Mutating a minibinder against a Streptomyces DUF3223 protein

The target is a DUF3223 domain-containing protein from Streptomyces phaeochromogenes.

Target sequence: MAKVWVGTREFPSKASVTAEYQRILAKYPGDAAAVPAGSQRVTGSDDEAFIRDLIASHPDIVEKTGSGIDHFEVRHYDFGTRGVCLVRTDGTDIDVSLPWSVKHLPTTPPQ

Starting binder sequence: MTKEEAKKILEKIKNMSDEEAAQYILDKIEDKKEFLKFSKLYVDIVINLIPKEEKEKYYKIYDLAFGGDSEEEFKKARKRLKEDYDKNQ

Predicted complex (target, then binder):
């Protein structure tokens, strides 16, 4: 398994990054009364920074960012797993695949 | 990717954890065109070939591997799988 980097953080493998973001998302189990149901804003600054650094590797991140990132929400996909929604500064939002972001993580240290 | 290659992947992931399965799929598929094609094949196989009692794992893996994709073709595949899920609840 090859080392990868999320921002400046070194991880021994893509699997270890997956474990870390799942640990982070589990902190935000959601509120059944929220809209969408079961969503929850990511409020931890370290959690937000990690998500931002992780999704920076997504090949479509510039398009997905759009007007700018206002905040992230944890939401549930159609079959109950957690994922991340990027809420833009203009109030629109879009899902960002964390597994796809992990796939594209750099394998060389940041300069 | 062929349907037979996709079936082999679905057989392989059956015994992995959900997270390992999603990563295995992502490691096998080099570009976005093939990823979309695989998502459609995945959905076809789950709907038509996977026994009802085994489908739950494949719905979960689908979420993990494809859940954050917002392109229209991904949305169509996801909708087909959601309809199958709702029928089997």
């Amino acid at each position: 398994m090859a080392k990868v980097w999320v921002g400046t953080r070194e991880f021994p493998s893509k699997a270890s990054v997956t474990a870390e973001y799942q640990r982070i998302l589990a902190k935000y189990p959601g509120d059944a009364a929220a809209v969408p149901a079961g969503s929850q804003r990511v409020t931890g600054s370290d959690d937000e920074a990690f998500i931002r650094d992780l999704i920076a590797s997504h090949p479509d991140i510039v398009e997905k960012t759009g007007s700018g990132i206002d905040h992230f929400e944890v939401r549930h996909y159609d079959f109950g797993t957690r994922g991340v929604c990027l809420v833009r500064t203009d109030g629109t939002d879009i899902d960002v695949s964390l597994p796809w972001s992990v796939k594209h993580l750099p394998t060389t240290p940041p300069q | 990717m062929t349907k037979e290659e996709a079936k082999k992947i679905l057989e392989k992931i059956k015994n992995m954890s959900d997270e390992e399965a999603a990563q295995y799929i992502l490691d096998k598929i080099e570009d976005k065109k093939e990823f979309l094609k695989f998502s459609k094949l995945y959905v076809d196989i789950v709907i038509n070939l996977i026994p009802k009692e085994e489908k739950e794992k494949y719905y979960k893996i689908y979420d993990l591997a494809f859940g954050g994709d917002s392109e229209e073709e991904f949305k169509k595949a996801r909708k087909r799988l959601k309809e199958d899920y709702d029928k089997n609840q």

All structures and effects on binding described here are computational predictions rather than measurements.

Trial 1 makes S70M in the starting design, the first parent. In the modelled complex, the variant binds about as favorably as the parent. Loop residue S70 only grazes target K64 and I94, and methionine only grazes target D95. Binder D69 gains a hydrogen bond to the backbone of target S97, without evident benefit. The parent stays.

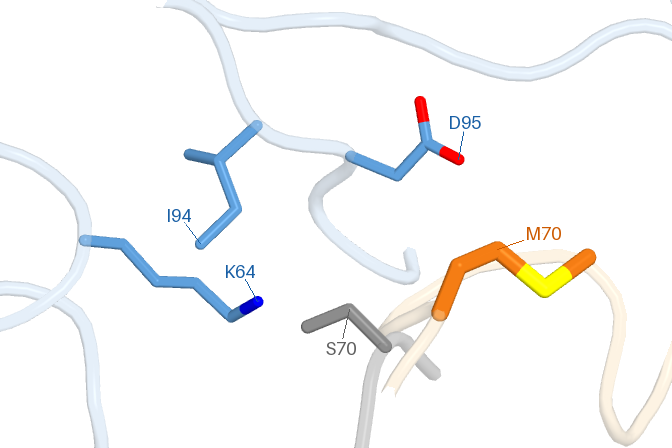
S70M near target K64, I94 and D95, with the old side chain gray, the new one orange and target residues blue. In every panel, a dashed line is a polar contact in that particular model; the text goes by what most predictions agree on, which may be fewer bonds.

Trial 2, K82D, is predicted to bind less tightly than the parent. In helix 5, lysine lies against target D78 and F79. Aspartate loses that packing and sets a negative charge beside D78, while binder R78 loses its salt bridge to the same residue. Repulsion and lost packing are the likely costs, and the mutation is dropped.

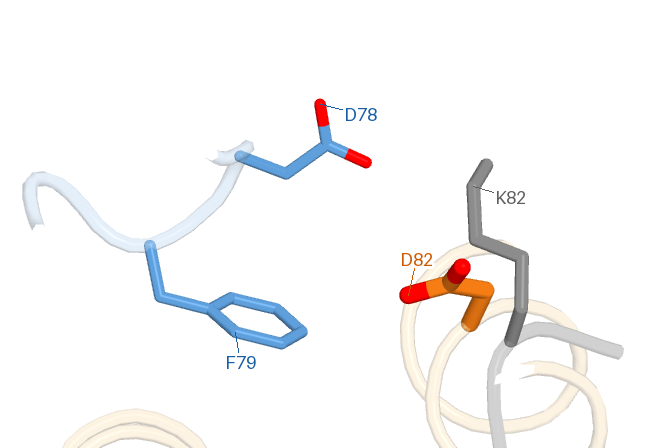
K82D beside target D78 and F79.

For trial 3, L81F, the computed binding is essentially unchanged. Both side chains rest against target F79 from helix 5, so either hydrophobic residue seems to serve. Binder R78 loses its salt bridge and binder K82 its contact with F79, which may offset any gain from the ring. Leucine stays.

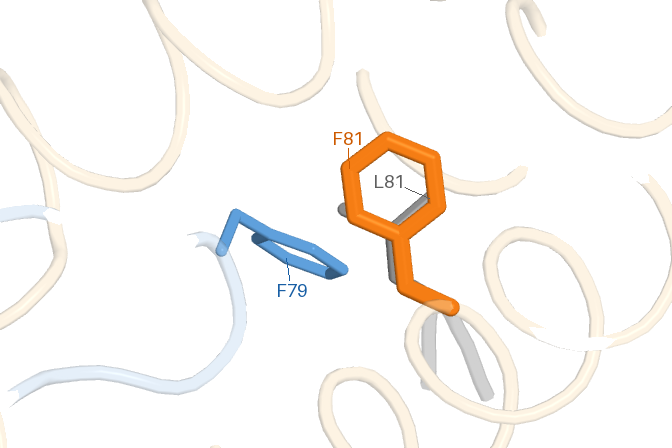
L81F next to target F79.

In trial 4, adding F35A+Y62E+G68S should make little difference to predicted binding. Alanine gives up helix 3's packing against target W100, and glutamate in helix 4 keeps little of tyrosine's contact with target F79. In the loop, serine trades a backbone hydrogen bond to target Y77 for one to target S97 and nestles against both. Gains and losses may cancel. None of the mutations is kept.

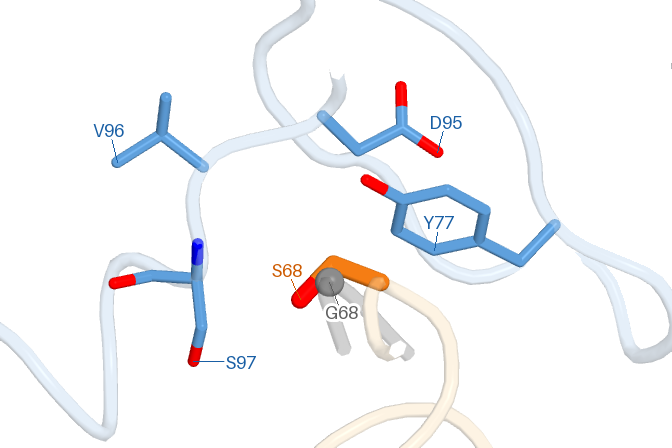
G68S among target Y77, D95, V96 and S97.

Trial 5, L64D, binds in the model about as well as the parent. This helix 4 position exchanges packing against target T81 for a hydrogen bond to it. Threonine offers both a methyl and a hydroxyl group, which may explain why either partner is tolerated. The parent stands.

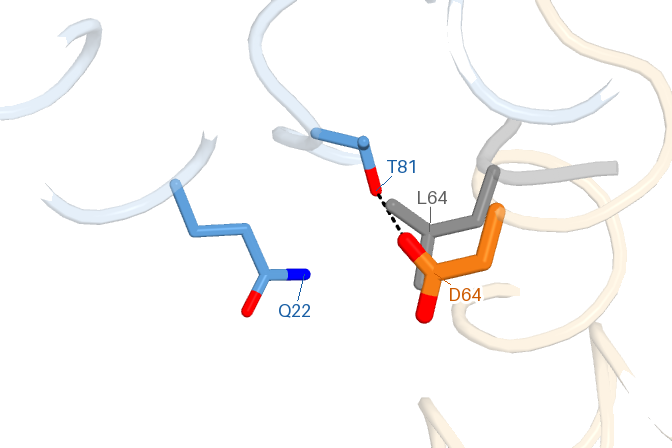
L64D with target Q22 and T81.

Trial 6, D63G+G67F, is expected to bind about as tightly as the parent. From helix 4, D63 touches target Y77 and hydrogen bonds to T81 and the backbone of target F79, G80 and T81. Glycine forfeits that network. Phenylalanine in the following loop leans on Y77 and adds a backbone hydrogen bond to target S97, possibly compensating. Neither mutation is retained.

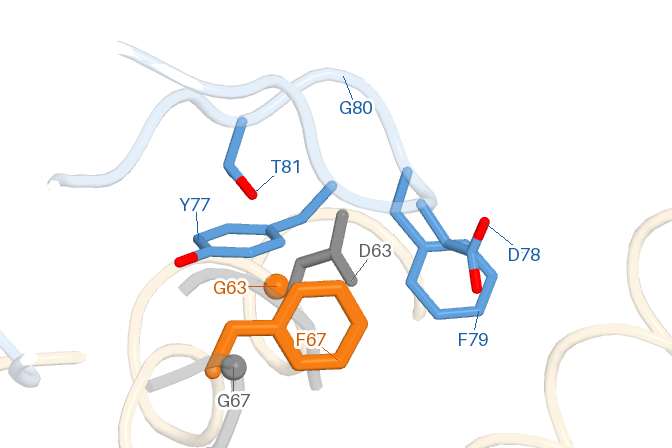
D63G+G67F with target Y77, D78, F79, G80 and T81.

For trial 7, D27E+F35R, the prediction is improved binding. In helix 2, D27 hardly reaches target K14, whereas glutamate, one carbon longer, forms salt bridges with target K14 and K103. Arginine lies against target W100 as phenylalanine did, and its charged group suits an aromatic face. Either mutation could be responsible. This variant becomes the parent.

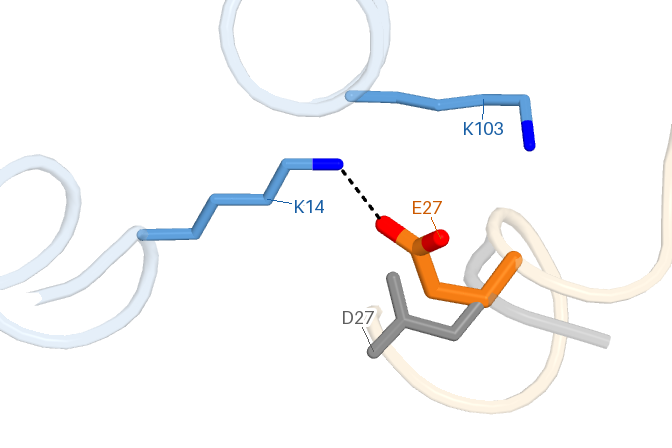
D27E with target K14 and K103.

In trial 8, adding Y59W+G67W+G68T should weaken predicted binding. W59 in helix 4 preserves the contact with target F79. In the loop, W67 spreads over target Y77, G83, V84 and D95, and T68 meets target D95 and S97. However, binder L26 and I29 lose their backbone hydrogen bonds to target K103, and I29 leaves target W100. The added bulk may shift the binder off that patch. The variant is discarded.

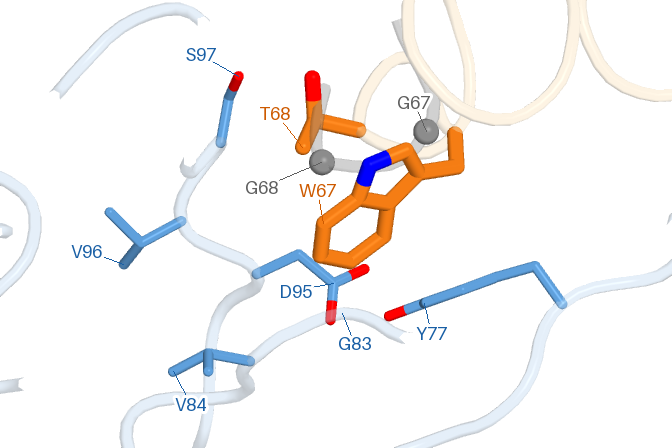
G67W+G68T with target Y77, G83, V84, D95, V96 and S97.

Trial 9, G68S+E71I, binds far less favorably than the parent in the model. In the parent's loop, G68 skims the target around S97, and E71 sits near the like-charged target D60. The variant cannot be placed reliably, so contacts offer no explanation. G68S was tolerated in trial 4, which casts suspicion on isoleucine, though the accompanying mutations and parent differ. Both are dropped.

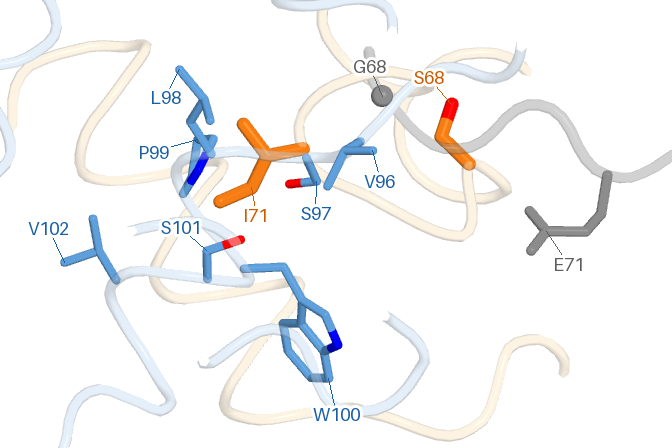
G68S+E71I laid onto the parent's pose, beside target V96 through V102.

Trial 10, E27D+K32E, is predicted to bind about as tightly as the parent. Aspartate loses the salt bridges to target K14 and K103. In helix 3, E32 turns a salt bridge with target D60 into a like-charge pairing, but gains a hydrogen bond to target W100. These salt bridges appear dispensable here, which cautions against crediting trial 7 to E27 alone. The parent is kept.

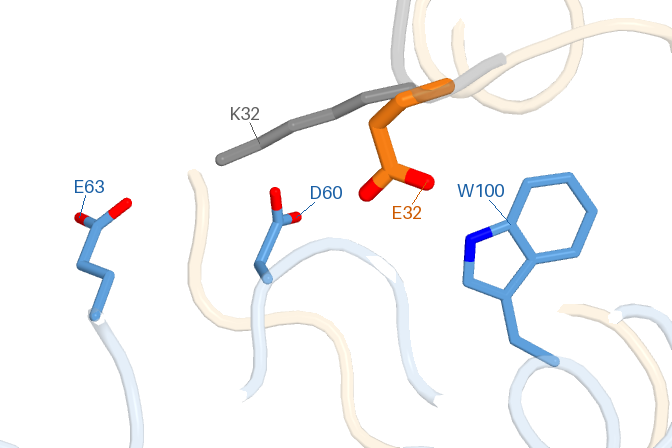
K32E with target D60, E63 and W100.

For trial 11, I29V+G67P+R78Q, computed binding is weakened. The shorter valine loses both the packing against target W100 and the backbone hydrogen bond to target K103, and binder K32 loses its salt bridge. P67 meets target S97, while Q78 in helix 5 hydrogen bonds to target D78 and touches F79. These and other gains, including a salt bridge from binder E30 to K103, apparently fall short. Nothing is carried forward.

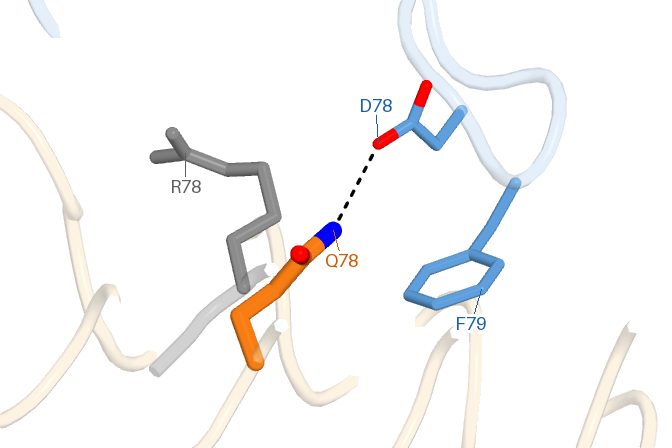
R78Q beside target D78 and F79.

In trial 12, adding L64R should make predicted binding tighter. Arginine's long stem lies against target T81 much as leucine did. Elsewhere, binder E19 regains packing and a hydrogen bond with target Q22, while binder K60 loses its packing against T81. The gain belongs to this single mutation, though its local contact does not explain it. The variant becomes the parent.

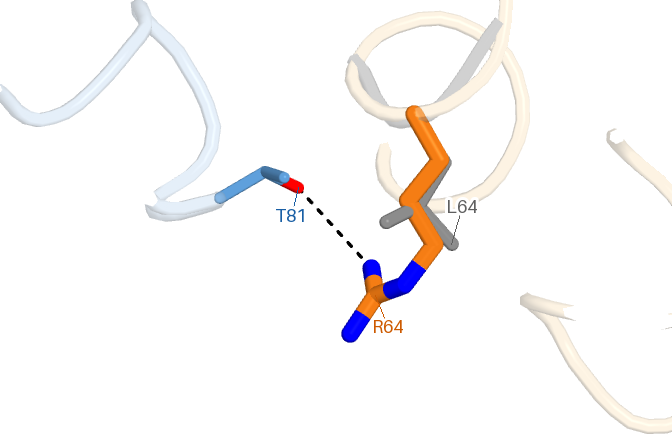
L64R next to target T81.

Trial 13, D31E+K60E, binds less favorably than the parent in the model. Loop residue D31 and helix 4 residue K60 make only glancing contacts, and the glutamates lose those with target W100 and F79, respectively. Such small changes explain little, although extra negative charge on the face approaching target D78 may be unwelcome. The parent stays.

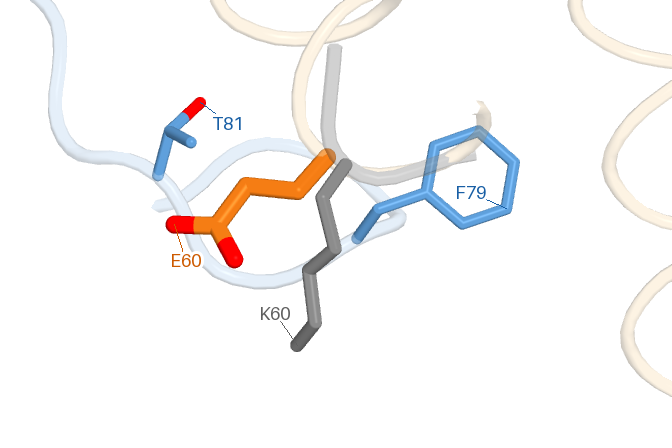
K60E near target F79 and T81.

Trial 14, E19K+E27K+R35H, is expected to bind much less tightly than the parent. The mutations replace the binder's partners for target Q22, K14 and W100, and the model finds no dependable arrangement for the complex. Two charge reversals in helix 2, which faces target K14 and K103, could cause repulsion, but no mutation can be singled out. All are dropped.

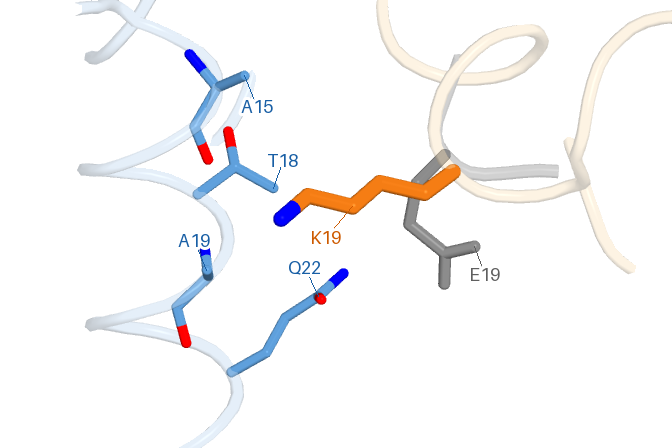
E19K laid onto the parent's pose, with target A15, T18, A19 and Q22.

For trial 15, L26W+E27H+Y59F, the prediction is greatly weakened binding. In helix 2, tryptophan keeps leucine's contact with target W100 but loses target P99 and the backbone hydrogen bond to target K103. Histidine gives up the salt bridge to target K14, while F59 still meets target F79. Binder E19 and I29 also lose contacts, suggesting that the larger ring unseats helix 2. The parent stands.

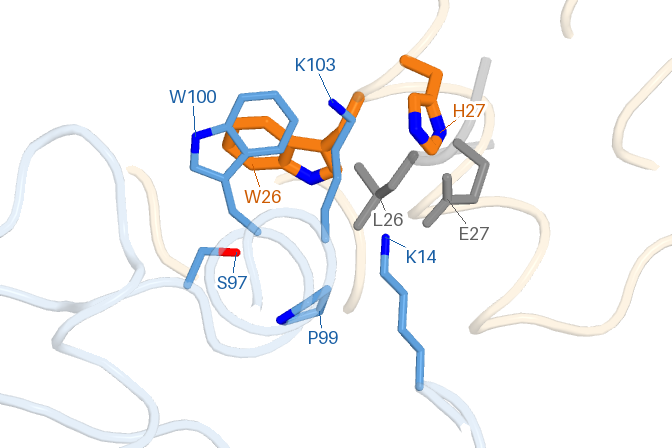
L26W+E27H with target K14, S97, P99, W100 and K103.

In trial 16, adding L26F+G67M+K82H should make predicted binding far weaker. The mutations alter leucine's fit against target P99 and W100, the loop beside target Y77, and lysine's contact with target D78 and F79. The variant's placement is too uncertain to yield contacts. An aromatic at binder position 26 again accompanies a large drop, but it is never tried alone. The variant is discarded.

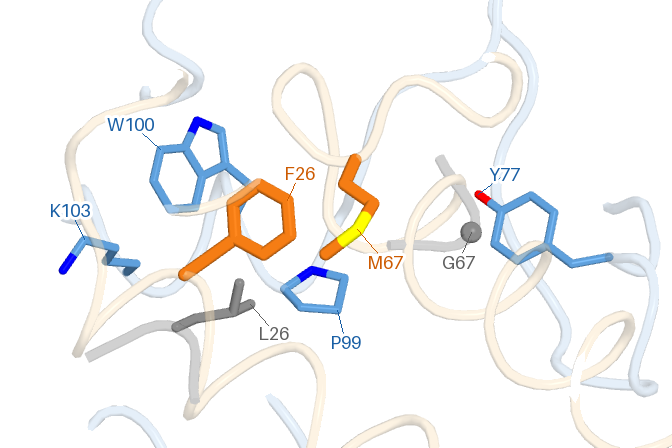
L26F+G67M laid onto the parent's pose, with target Y77, P99, W100 and K103.

Trial 17, E27S+D31A+R78Y, binds less favorably than the parent in the model. Y78 lies against target D78 and F79 and hydrogen bonds to the backbone of D78. However, S27 loses the salt bridge to target K14, A31 drifts from target W100, and binder L26 and I29 lose their backbone hydrogen bonds to target K103. I29 also leaves W100. Loosening this patch probably outweighs tyrosine's gains, and the parent is kept.

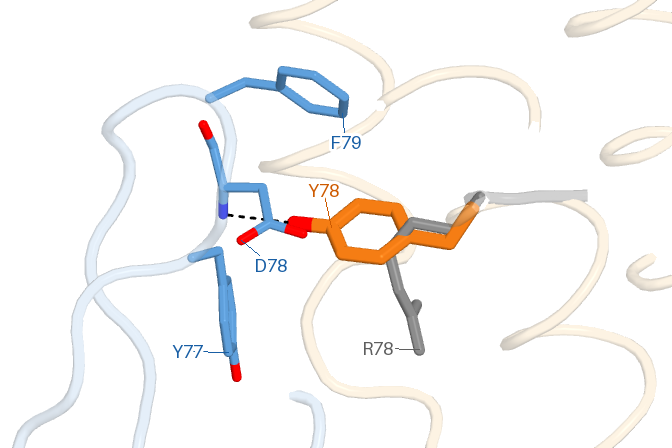
R78Y with target Y77, D78 and F79.

Trial 18, L49H+D63E+E71S, is predicted to bind more tightly than the parent. Position 49 in helix 3 has no persistent target contact either way. E63 preserves aspartate's hydrogen bonds to target T81 and the backbone of target D78 through T81. S71 removes a negative charge near target D60, and binder G68 gains a backbone hydrogen bond to target K64. Relief of repulsion is plausible, though no mutation is isolated. All are kept.

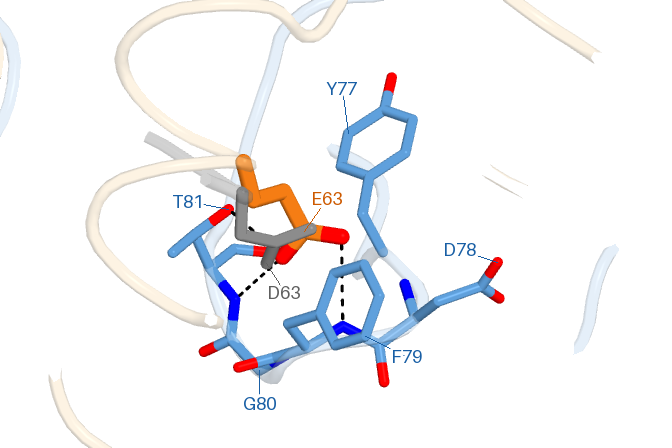
D63E with target Y77, D78, F79, G80 and T81.

The best design overall carries D27E+F35R+L49H+D63E+L64R+E71S. It is predicted to bind far better than the starting design, with a confidently modelled interface.

Final binder sequence: MTKEEAKKILEKIKNMSDEEAAQYILEKIEDKKERLKFSKLYVDIVINHIPKEEKEKYYKIYERAFGGDSSEEFKKARKRLKEDYDKNQ

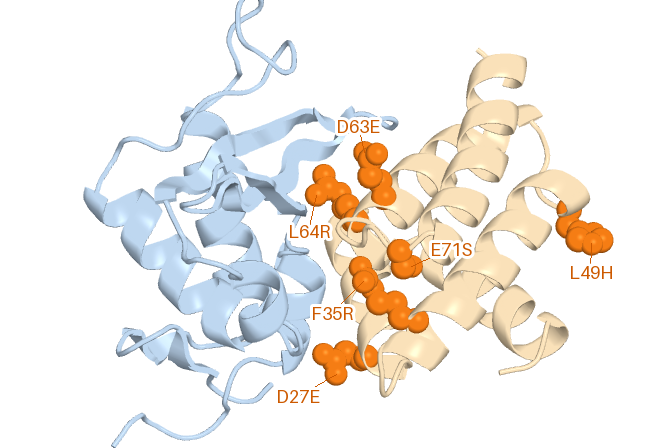
The final complex, with the target pale blue, the binder pale orange and side chains that differ from the start as orange spheres.

The predictions favor a binder that holds two patches together. At target P99, W100 and K103, they favor aliphatic L26 and I29, whose backbone hydrogen bonds to K103 vanish in several variants with weaker predicted binding. Binder R35 against W100, E27 near target K14 and E19 against target Q22 complete this side, though E27's salt bridges appear negotiable.

At target Y77 through T81, they favor hydrophobic binder residues around F79 (Y59, L81 and Y85), a carboxylate at position 63 to bond with the target backbone, arginine at 64, and lysine over aspartate at 82. Position 63 tolerates glycine when paired with F67. Near target D60, small, polar S71 belongs to the favored combination.

The predictions argue against an acid at binder position 82 and, less firmly because the mutations come in groups, against aromatics at 26, a shorter side chain at 29, lysines at 19 and 27, glutamate at 60 and isoleucine at 71. Extra contacts from binder positions 67, 68 or 78 bring no net predicted gain when the hold on target W100 and K103 loosens.